Designing a Minibinder Against Ribosome-Binding Factor A

The target was ribosome-binding factor A from an Acidobacteriota bacterium; the sequence used may be one domain of the protein. In bacteria, this factor helps the small ribosomal subunit mature.

Target sequence: MEQRALKHHRERLGEAIREEIGAILEGELGDPRIGLVTVSEVMIASNGKSAIVLVAVAGEEQEAVDTLEGLAAATGYIRHEVAARLGLRVAPELLFRLDQTERYGGRVEELLKRVNKRKKSSR

The site lay mainly on three neighboring strands of the target, around Ser40 to Ile44, Ser50 to Leu54 and Glu93 to Arg97, with the loop from Ala45 to Lys49 at one edge. Its middle was largely apolar (Met43, Ile44, Ala45, Ala51, Ile52, Leu94, Leu95). Charged residues surrounded it: Glu41, Glu93 and Asp99 were negative, while Arg10, Lys49 and Arg97 were positive.

The binder was an 88-residue helical minibinder that met this surface mostly through its third and fourth helices.

Starting design: MSEEEEKLEEEGIEEFIRYLKSNPSKMKEFLKLMIKAAKSRKGIKELFDFLDDVLDEMGIPPKIQLVIIDIVFKRLEVYGFIKKLLKQ

Here is the predicted structure of the unmutated complex.
């Protein structure tokens, strides 16, 4: 299989994984360490066996650290769900890392607006 | 993790560092990409592509490749947090 076709496939798969992880992060994890987070990018290695998941986290350094710890603890669950939802026999191993170039502005603020609008119900 | 797995990871990291030391143009590109990745997501993607290409060329096993990439990205995160604190 040609290298160019494999790269396009990995890019399409990475986008699909990004969307599924985003959905999982919106309300399927109960770990209190996980703050407000959005998926910036999913980069799949050329070997197809691993992927780096870049995330942007609302708040300061401590919130980012706590969120990464919670995501690391949930990698087994997330990997399993991604494989099931995308019909993959074996999902790549996921490594969550911080997108340190995000200043916790645009995408995270947009996520916060979406959460606030959706949560206008009684407790 | 077993002592055997830990030893393999350490050997892989040392091999990667030796490769860079033995290939000055690769070392220069790596350092340039680290700086670029600290500033932009485009740089992060380019750094990832560089690591992916070099580690494959070296024939490093997939599990060890992930360890090396993880270490590099952890260093990038620390640098980013420090820069943010200094700009306050």
């Amino acid at each position: 299989m040609e290298q160019r076709a494999l790269k396009h496939h990995r890019e399409r798969l990475g986008e699909a994984i990004r969307e599924e992880i985003g959905a999982i992060l919106e309300g399927e994890l109960g770990d209190p360490r996980i703050g407000l987070v959005t998926v910036s990018e999913v980069m799949i290695a050329s070997n197809g066996k691993s992927a780096i998941v870049l995330v942007a986290v609302a708040g300061e350094e401590q919130e980012a650290v706590d969120t990464l710890e919670g995501l690391a603890a949930a990698t087994g669950y997330i990997r399993h769900e991604v494989a099931a939802r995308l019909g993959l026999r074996v999902a790549p191993e996921l490594l969550f890392r911080l997108d340190q170039t995000e200043r916790y502005g645009g995408r995270v603020e947009e996520l916060l607006k979406r959460v606030n609008k959706r949560k206008k119900s009684s407790r | 993790m077993s002592e055997e797995e830990e030893k393999l990871e350490e050997e892989g990291i040392e091999e990667f560092i030796r490769y860079l030391k033995s290939n000055p143009s690769k070392m220069k590109e790596f350092l340039k990409l680290m700086i670029k990745a600290a500033k932009s997501r485009k740089g992060i993607k380019e750094l990832f592509d560089f690591l992916d290409d070099v580690l494959d060329e070296m024939g490093i096993p997939p599990k060890i490749q992930l360890v090396i990439i993880d270490i590099v990205f952890k260093r990038l995160e620390v640098y980013g947090f420090i820069k943010k604190l200094l700009k306050q």

Structures and outcomes alike were computed, and no binding was measured. Each mutant was compared with the best design so far, which at first was the starting design.

1. The first substitution was Lys45 to Gln, in the binder's third helix. Lys45 packed on the target's Glu41 and Met43 and formed a salt bridge with Glu41. The mutant was strongly disfavored by the calculation and was not carried forward. Gln45 still packed on Met43 and hydrogen-bonded to the backbone of Ile44, but the salt bridge was gone, the pose shifted, and binder Asp52 lost contacts with Ser46. A likely reason is that neutral Gln could not replace the positive charge facing Glu41.

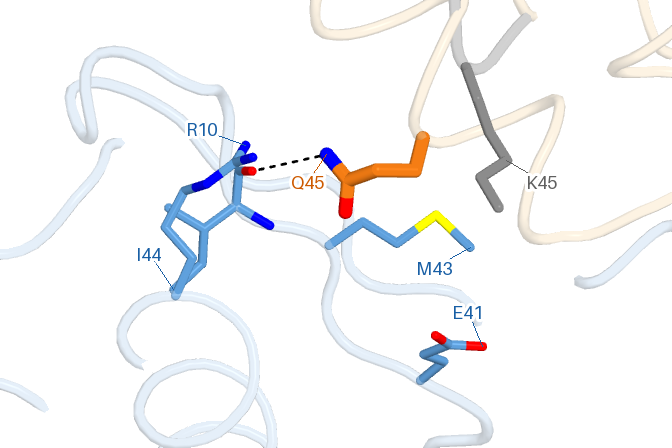
Lys45 to Gln, with the old side chain in gray, the new one in orange and target residues, including Glu41, Met43 and Ile44, in blue. Throughout, dashed lines are the polar contacts of just the one model drawn; the text follows the consensus of the predictions, so the two can differ.

2. Next came Glu77 to Trp, in the loop after the fourth helix. Glu77 formed a salt bridge with the target's Arg97, packed on Leu98 and hydrogen-bonded to that residue's backbone. The substitution was predicted to be highly deleterious, so Glu77 stayed. Trp77 packed instead on Asp99, Gln100, Thr101 and Tyr104, and the pose shifted. The new contacts were numerous, but the negative charge that had paired with Arg97 was lost, which probably mattered more.

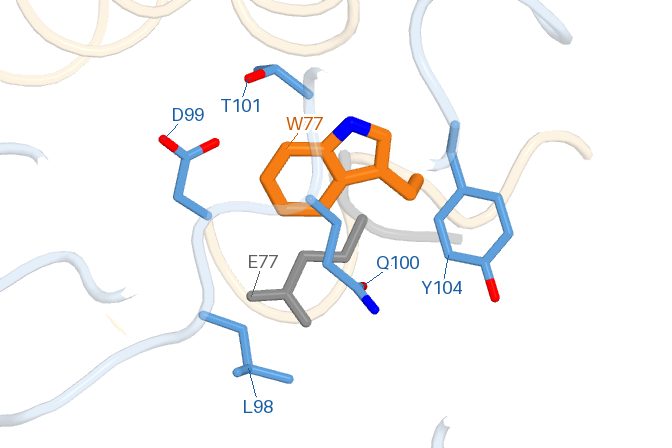
Glu77 to Trp, with the old binder laid onto the new pose and target residues Leu98 to Thr101 and Tyr104 drawn.

3. The third mutant carried Phe81 to Met, in the fifth helix, where Phe81 packed on the target's Glu61 at the rim of the interface. The calculation called it neutral, and the best design so far was unchanged. Met81 packed on Glu61 as well. One apolar side chain had replaced another in the same place, which may be why little changed.

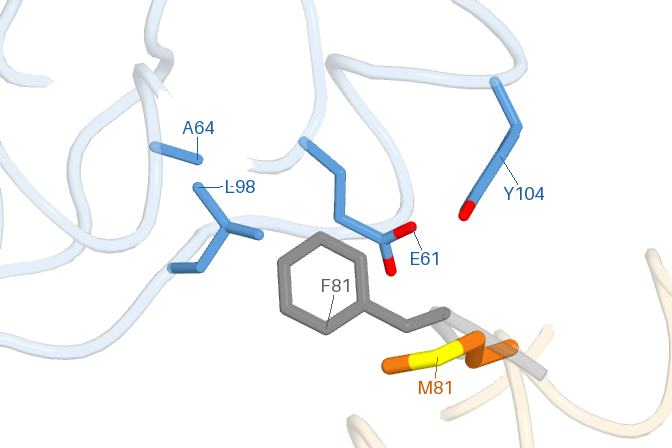
Phe81 to Met, with target residues Glu61, Ala64, Leu98 and Tyr104 drawn.

4. Leu76 to Ser followed, near the end of the fourth helix. Leu76 packed on the target's Gln100. This mutant scored far below the best design so far and was dropped. Its modelled position was not reliable, so there were no new contacts to compare. Ser is smaller and more polar than Leu, and the loss of apolar bulk is a plausible cause.

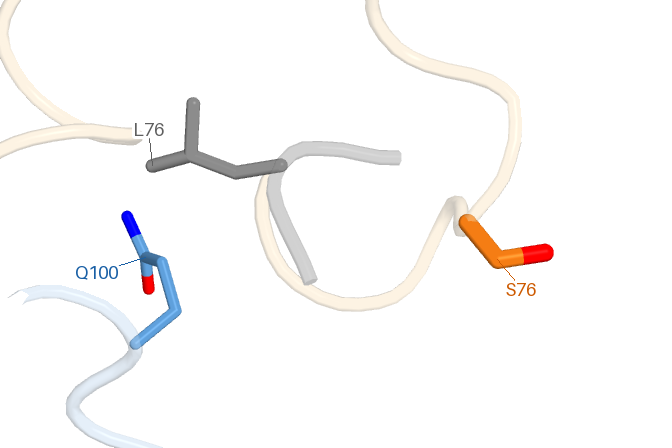
Leu76 to Ser, with the mutant laid onto the earlier design's pose and target residue Gln100 drawn.

5. The same position was then changed from Leu76 to His, again replacing the side chain that packed on Gln100. The substitution was expected to hurt binding badly and was not kept. Once more the model gave no trustworthy placement. His has more bulk than Ser but is still polar, so the shared loss of apolar character may explain both results.

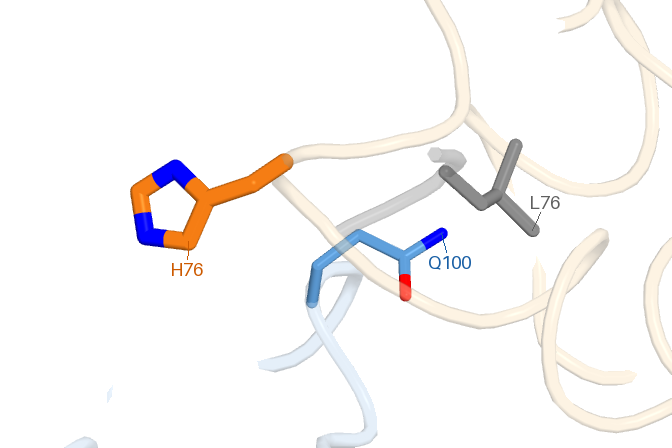
Leu76 to His, with the mutant laid onto the earlier design's pose and target residue Gln100 drawn.

6. Asp52 to Val was made in the third helix. Asp52 packed on the target's Ala45 and Ser46 and hydrogen-bonded to both the side chain and the backbone of Ser46. The mutant was favored by the calculation and became the best design so far, so Val52 was carried forward. Val52 packed on Ala45 alone. The pose shifted, and binder Arg41 gained a salt bridge with Glu41 and packing on Met43 and Leu54, while Lys45 no longer touched Glu41. An apolar side chain probably suits Ala45 better than a charged one, though the rearrangement around Arg41 may also have contributed.

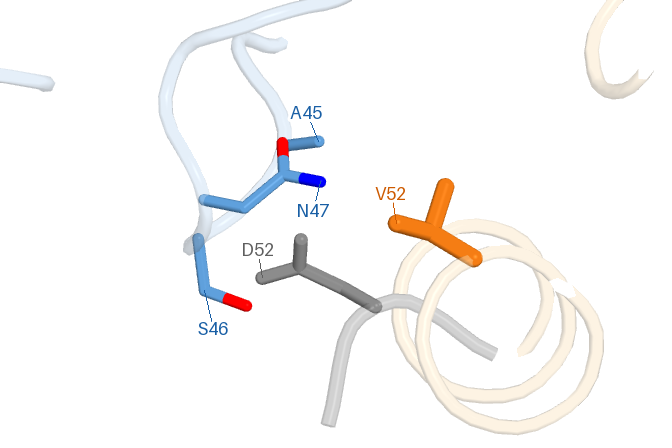
Asp52 to Val, with target residues Ala45, Ser46 and Asn47 drawn.

7. The next substitution was Phe48 to His, also in the third helix. Phe48 packed on the target's Ala45, Ser50, Ala51 and Ile52. The prediction was strongly deleterious, and Phe48 was retained. His48 touched the same four residues and even added a hydrogen bond to Ser50, yet nearby packing by Arg41, Pro62 and Leu66 was reduced. A polar ring is probably a poor match for the apolar surface of Ala45, Ala51 and Ile52.

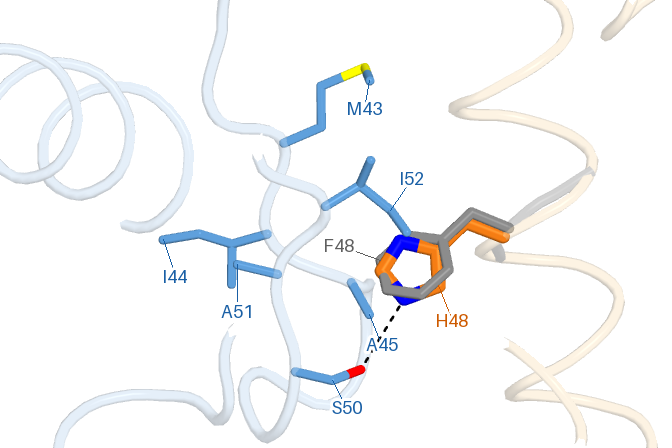
Phe48 to His, with target residues Met43 to Ala45 and Ser50 to Ile52 drawn.

8. Arg41 to Ser removed a long, positively charged side chain from the third helix. Arg41 formed salt bridges with the target's Glu41 and Asp99 and packed on Met43 and Leu54. The mutant fell far below the best design so far and was rejected. All that remained at the position was a hydrogen bond from the backbone of Ser41 to Thr101. Small, neutral Ser could neither pair with the two acids nor reach the apolar residues, the likely reason for the drop.

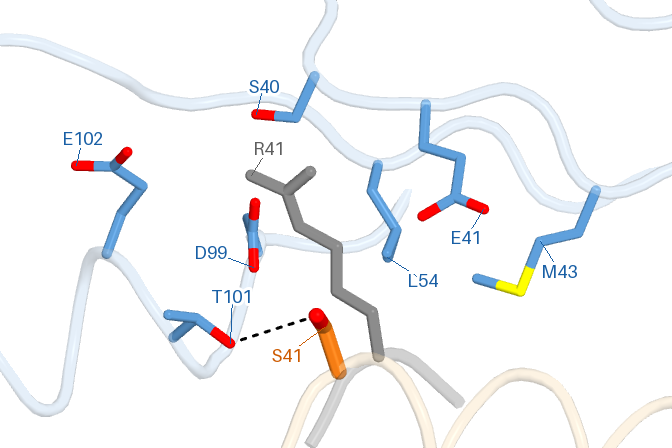
Arg41 to Ser, with target residues including Glu41, Met43, Leu54, Asp99 and Thr101 drawn.

9. Asp49 to Asn was a small change in the third helix. The side chain of Asp49 hydrogen-bonded to the backbone of the target's Ser46. The calculation saw no real difference, and Asp49 stayed. Asn49 made the same hydrogen bond, which suggests that the negative charge was not needed for it.

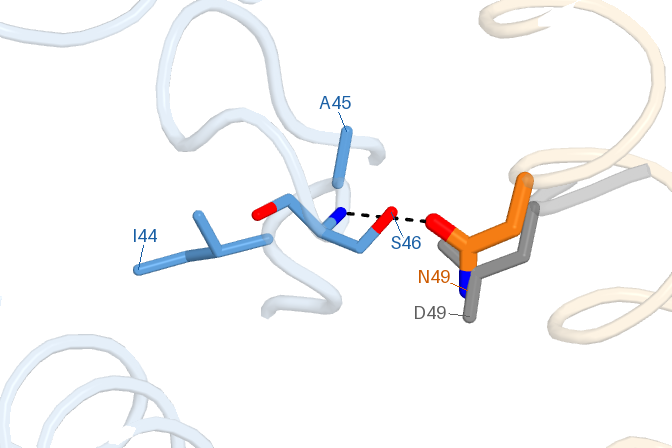
Asp49 to Asn, with target residues Ile44, Ala45 and Ser46 drawn.

10. Lys87 to Glu reversed a charge near the end of the fifth helix, where Lys87 had no steady contact with the target. It was predicted to be neutral and was not adopted. Glu87 made no steady contact either, consistent with a position outside the interface.

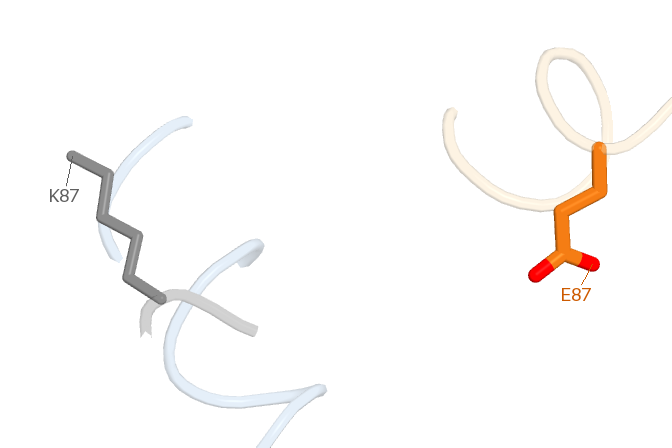
Lys87 to Glu, with the old binder laid onto the new pose and no target residue close enough to be drawn.

11. Four substitutions were then combined: Arg41 to Met, Phe48 to Lys, Leu66 to Met and Lys87 to Glu. Arg41 and Phe48 had the contacts already described, Leu66 packed on the target's Ser50, Glu93, Leu94 and Leu95, and Lys87 touched nothing steadily. The combination was heavily disfavored and discarded. No reliable pose emerged, so the contacts cannot divide the blame. Placing charged Lys48 against an apolar patch is one probable problem, while Lys87 to Glu had been neutral alone.

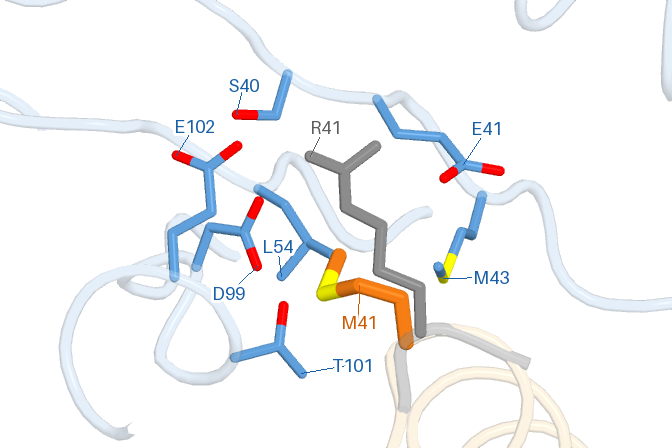
Arg41 to Met, with the mutant laid onto the earlier design's pose and target residues including Glu41, Met43, Leu54 and Asp99 drawn.

12. Another set of four joined Lys45 to Gln, Asp70 to Asn, Lys74 to Asn and Phe81 to Leu. Lys45 now packed only on the target's Met43. Asp70 packed on Leu95 and formed a salt bridge with Arg97, Lys74 made only slight contact with Arg97, and Phe81 had no steady contact. Together they were predicted to be beneficial, and all four were carried forward. Gln45 kept Met43 and hydrogen-bonded to the backbone of Ile44; Asn70 and Asn74 both hydrogen-bonded to Arg97; Leu81 remained without steady contact. Elsewhere, Asp49 gained a salt bridge with Arg10. Removing Lys74, a positive charge near Arg97, may have helped, but no single substitution can be credited. Gln45 had hurt when Lys45 paired with Glu41; by now Arg41 filled that role.

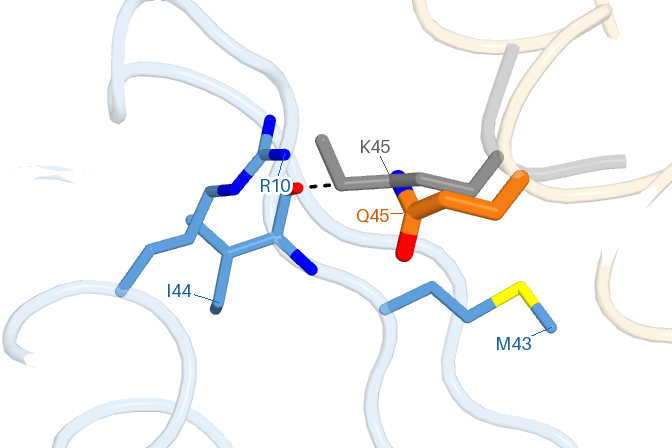
Lys45 to Gln, with target residues Arg10, Met43 and Ile44 drawn.

13. The next mutant combined Ile44 to Val, Asp53 to Asn, Pro62 to Phe and Leu76 to Val. Ile44 packed on the target's Met43, Asp53 hydrogen-bonded to Ser46, Pro62 packed on Lys49, and Leu76 no longer had a steady contact. The result was much worse by calculation, and none was kept. Val44 still met Met43, and Phe62 added Glu93 to Lys49, but Asn53 and Val76 made only marginal contacts. The pose shifted, costing Asp49 its salt bridge and Val52 its packing on Ala45. The contacts do not show which substitution was responsible.

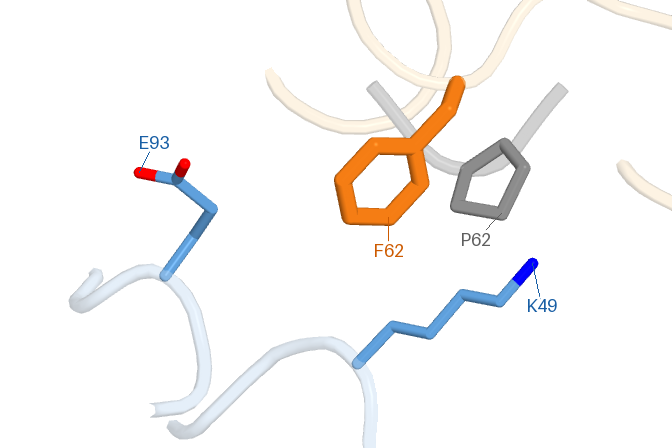
Pro62 to Phe, with the old binder laid onto the new pose and target residues Lys49 and Glu93 drawn.

14. Leu66 to Phe tested the center of the fourth helix by itself. Leu66 packed on the target's Ser50, Glu93, Leu94 and Leu95. The mutant was expected to bind far less well, and Leu66 stayed. Phe66 kept the last three contacts but lost Ser50; the pose shifted, and Asn70 lost its hydrogen bond to Arg97. Since both side chains are apolar, the larger size of Phe is the likelier difficulty.

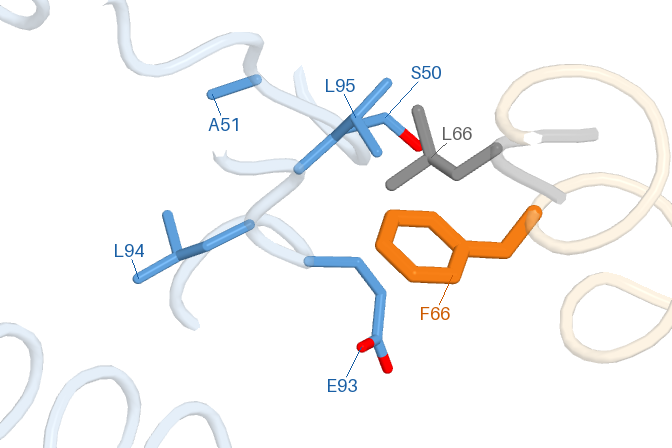
Leu66 to Phe, with target residues Ser50, Ala51 and Glu93 to Leu95 drawn.

15. Ile44 to Trp, Phe48 to Leu, Asp56 to His and Phe73 to Asp were introduced together. Ile44 packed on the target's Met43, Phe48 covered the Ala45 and Ile52 region, Asp56 hydrogen-bonded to Asn47, and Phe73 packed on Ile52 and Arg97. The calculation strongly disfavored the set, and it was abandoned. No dependable pose was available. Asp73 would put a charge where an aromatic ring had met apolar Ile52, a possible contributor, but the four effects cannot be separated.

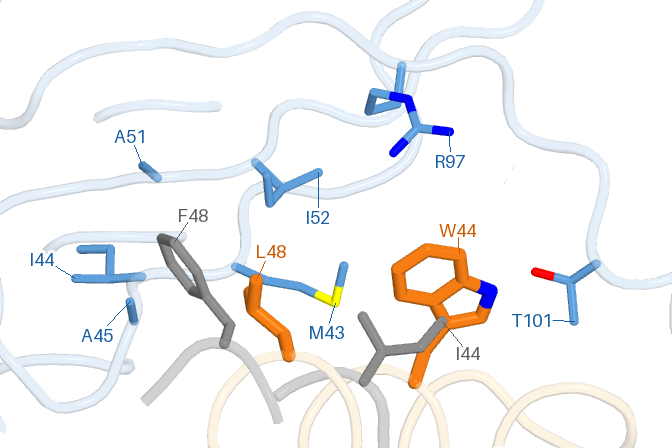
Ile44 to Trp and Phe48 to Leu, with target residues including Met43, Ala45, Ala51 and Ile52 drawn.

16. Asp49 to Asn was tried again in the new background, where Asp49 formed a salt bridge with the target's Arg10, packed on Ser46 and hydrogen-bonded to its backbone. The mutant scored level with the best design so far, which was left as it was. Asn49 lost the salt bridge but kept both contacts with Ser46. The charge pair with Arg10 therefore seems to have added little to the prediction.

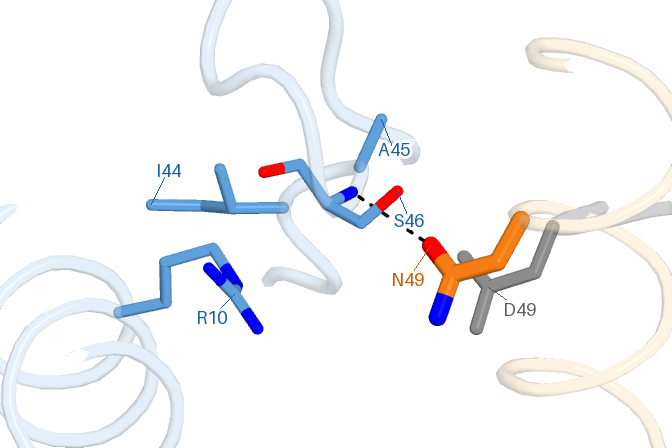
Asp49 to Asn, with target residues Arg10, Ile44, Ala45 and Ser46 drawn.

17. Glu9 to Asn lay in the first helix, away from any steady target contact. Its predicted effect was neutral, and Glu9 was kept. Asn9 touched nothing steadily either. Binder Leu85 gained packing on the target's Leu112, without a visible benefit in the ranking.

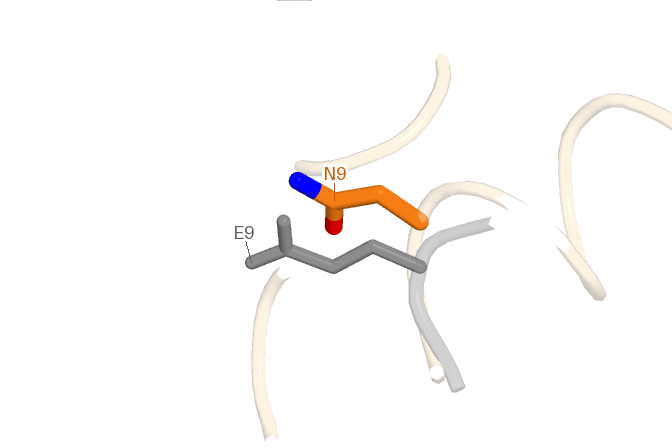
Glu9 to Asn, with no target residue close enough to be drawn.

18. Glu6 to Arg reversed a charge in the same helix, again at a residue without steady target contact. The calculation found it neutral, and it was not carried forward. Arg6 also stayed clear of the target, so even a full change of charge had little to act on.

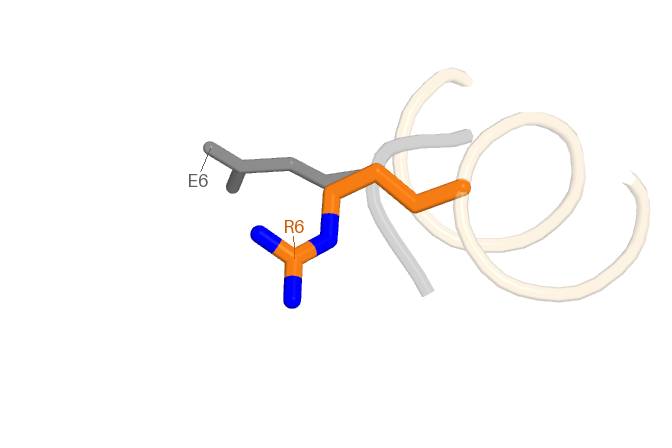
Glu6 to Arg, with no target residue close enough to be drawn.

The best design overall was the mutant from paragraph 12, which carried Val52 together with Gln45, Asn70, Asn74 and Leu81. It was predicted to be better than the starting design.

Final design: MSEEEEKLEEEGIEEFIRYLKSNPSKMKEFLKLMIKAAKSRKGIQELFDFLVDVLDEMGIPPKIQLVIINIVFNRLEVYGLIKKLLKQ

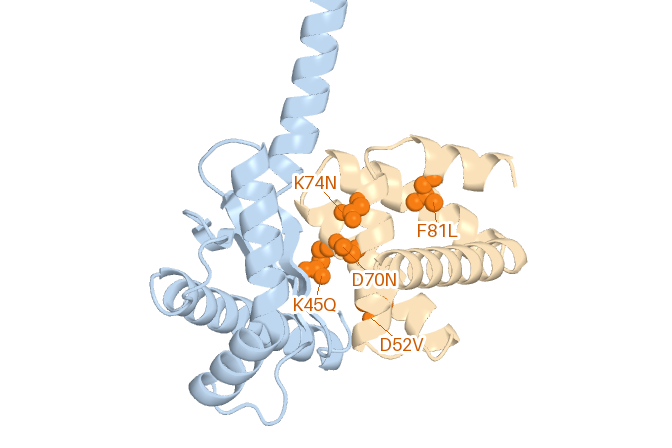
The whole final complex, with the target in pale blue, the binder in pale orange and the side chains that differ from the start as orange spheres.

What this target wants from a binder, as far as the predictions show, is an apolar core with well-placed charge and polarity around it. Phe48 should stay aromatic and apolar over Ala45, Ala51 and Ile52: His was strongly disfavored alone, and Lys and Leu appeared only in combinations that failed in the calculation. Position 66 favors Leu over the larger Phe beside Leu94 and Leu95. Position 52 favors a small apolar residue such as Val over Asp, next to Ala45.

Around that core, position 41 calls for a long, positive side chain that can reach Glu41 and Asp99. Position 45 depends on context: Lys was preferred while it paired with Glu41, whereas Gln was accepted, within a favored set, once Arg41 had taken over. Near Arg97, Asn70 and Asn74 belonged to that same set, so their separate value is unknown. Position 49 needs a side chain that hydrogen-bonds to the backbone of Ser46, and Asp and Asn served about equally.

The predictions also advise against polar replacements for Leu76 and against Trp at Glu77, although both were tested alone only in the starting design. Positions 6, 9 and 87 tolerated change, but gave no predicted gain. Finally, a new contact is not enough by itself: His48 and Trp77 both gained contacts, and both were predicted to be much worse.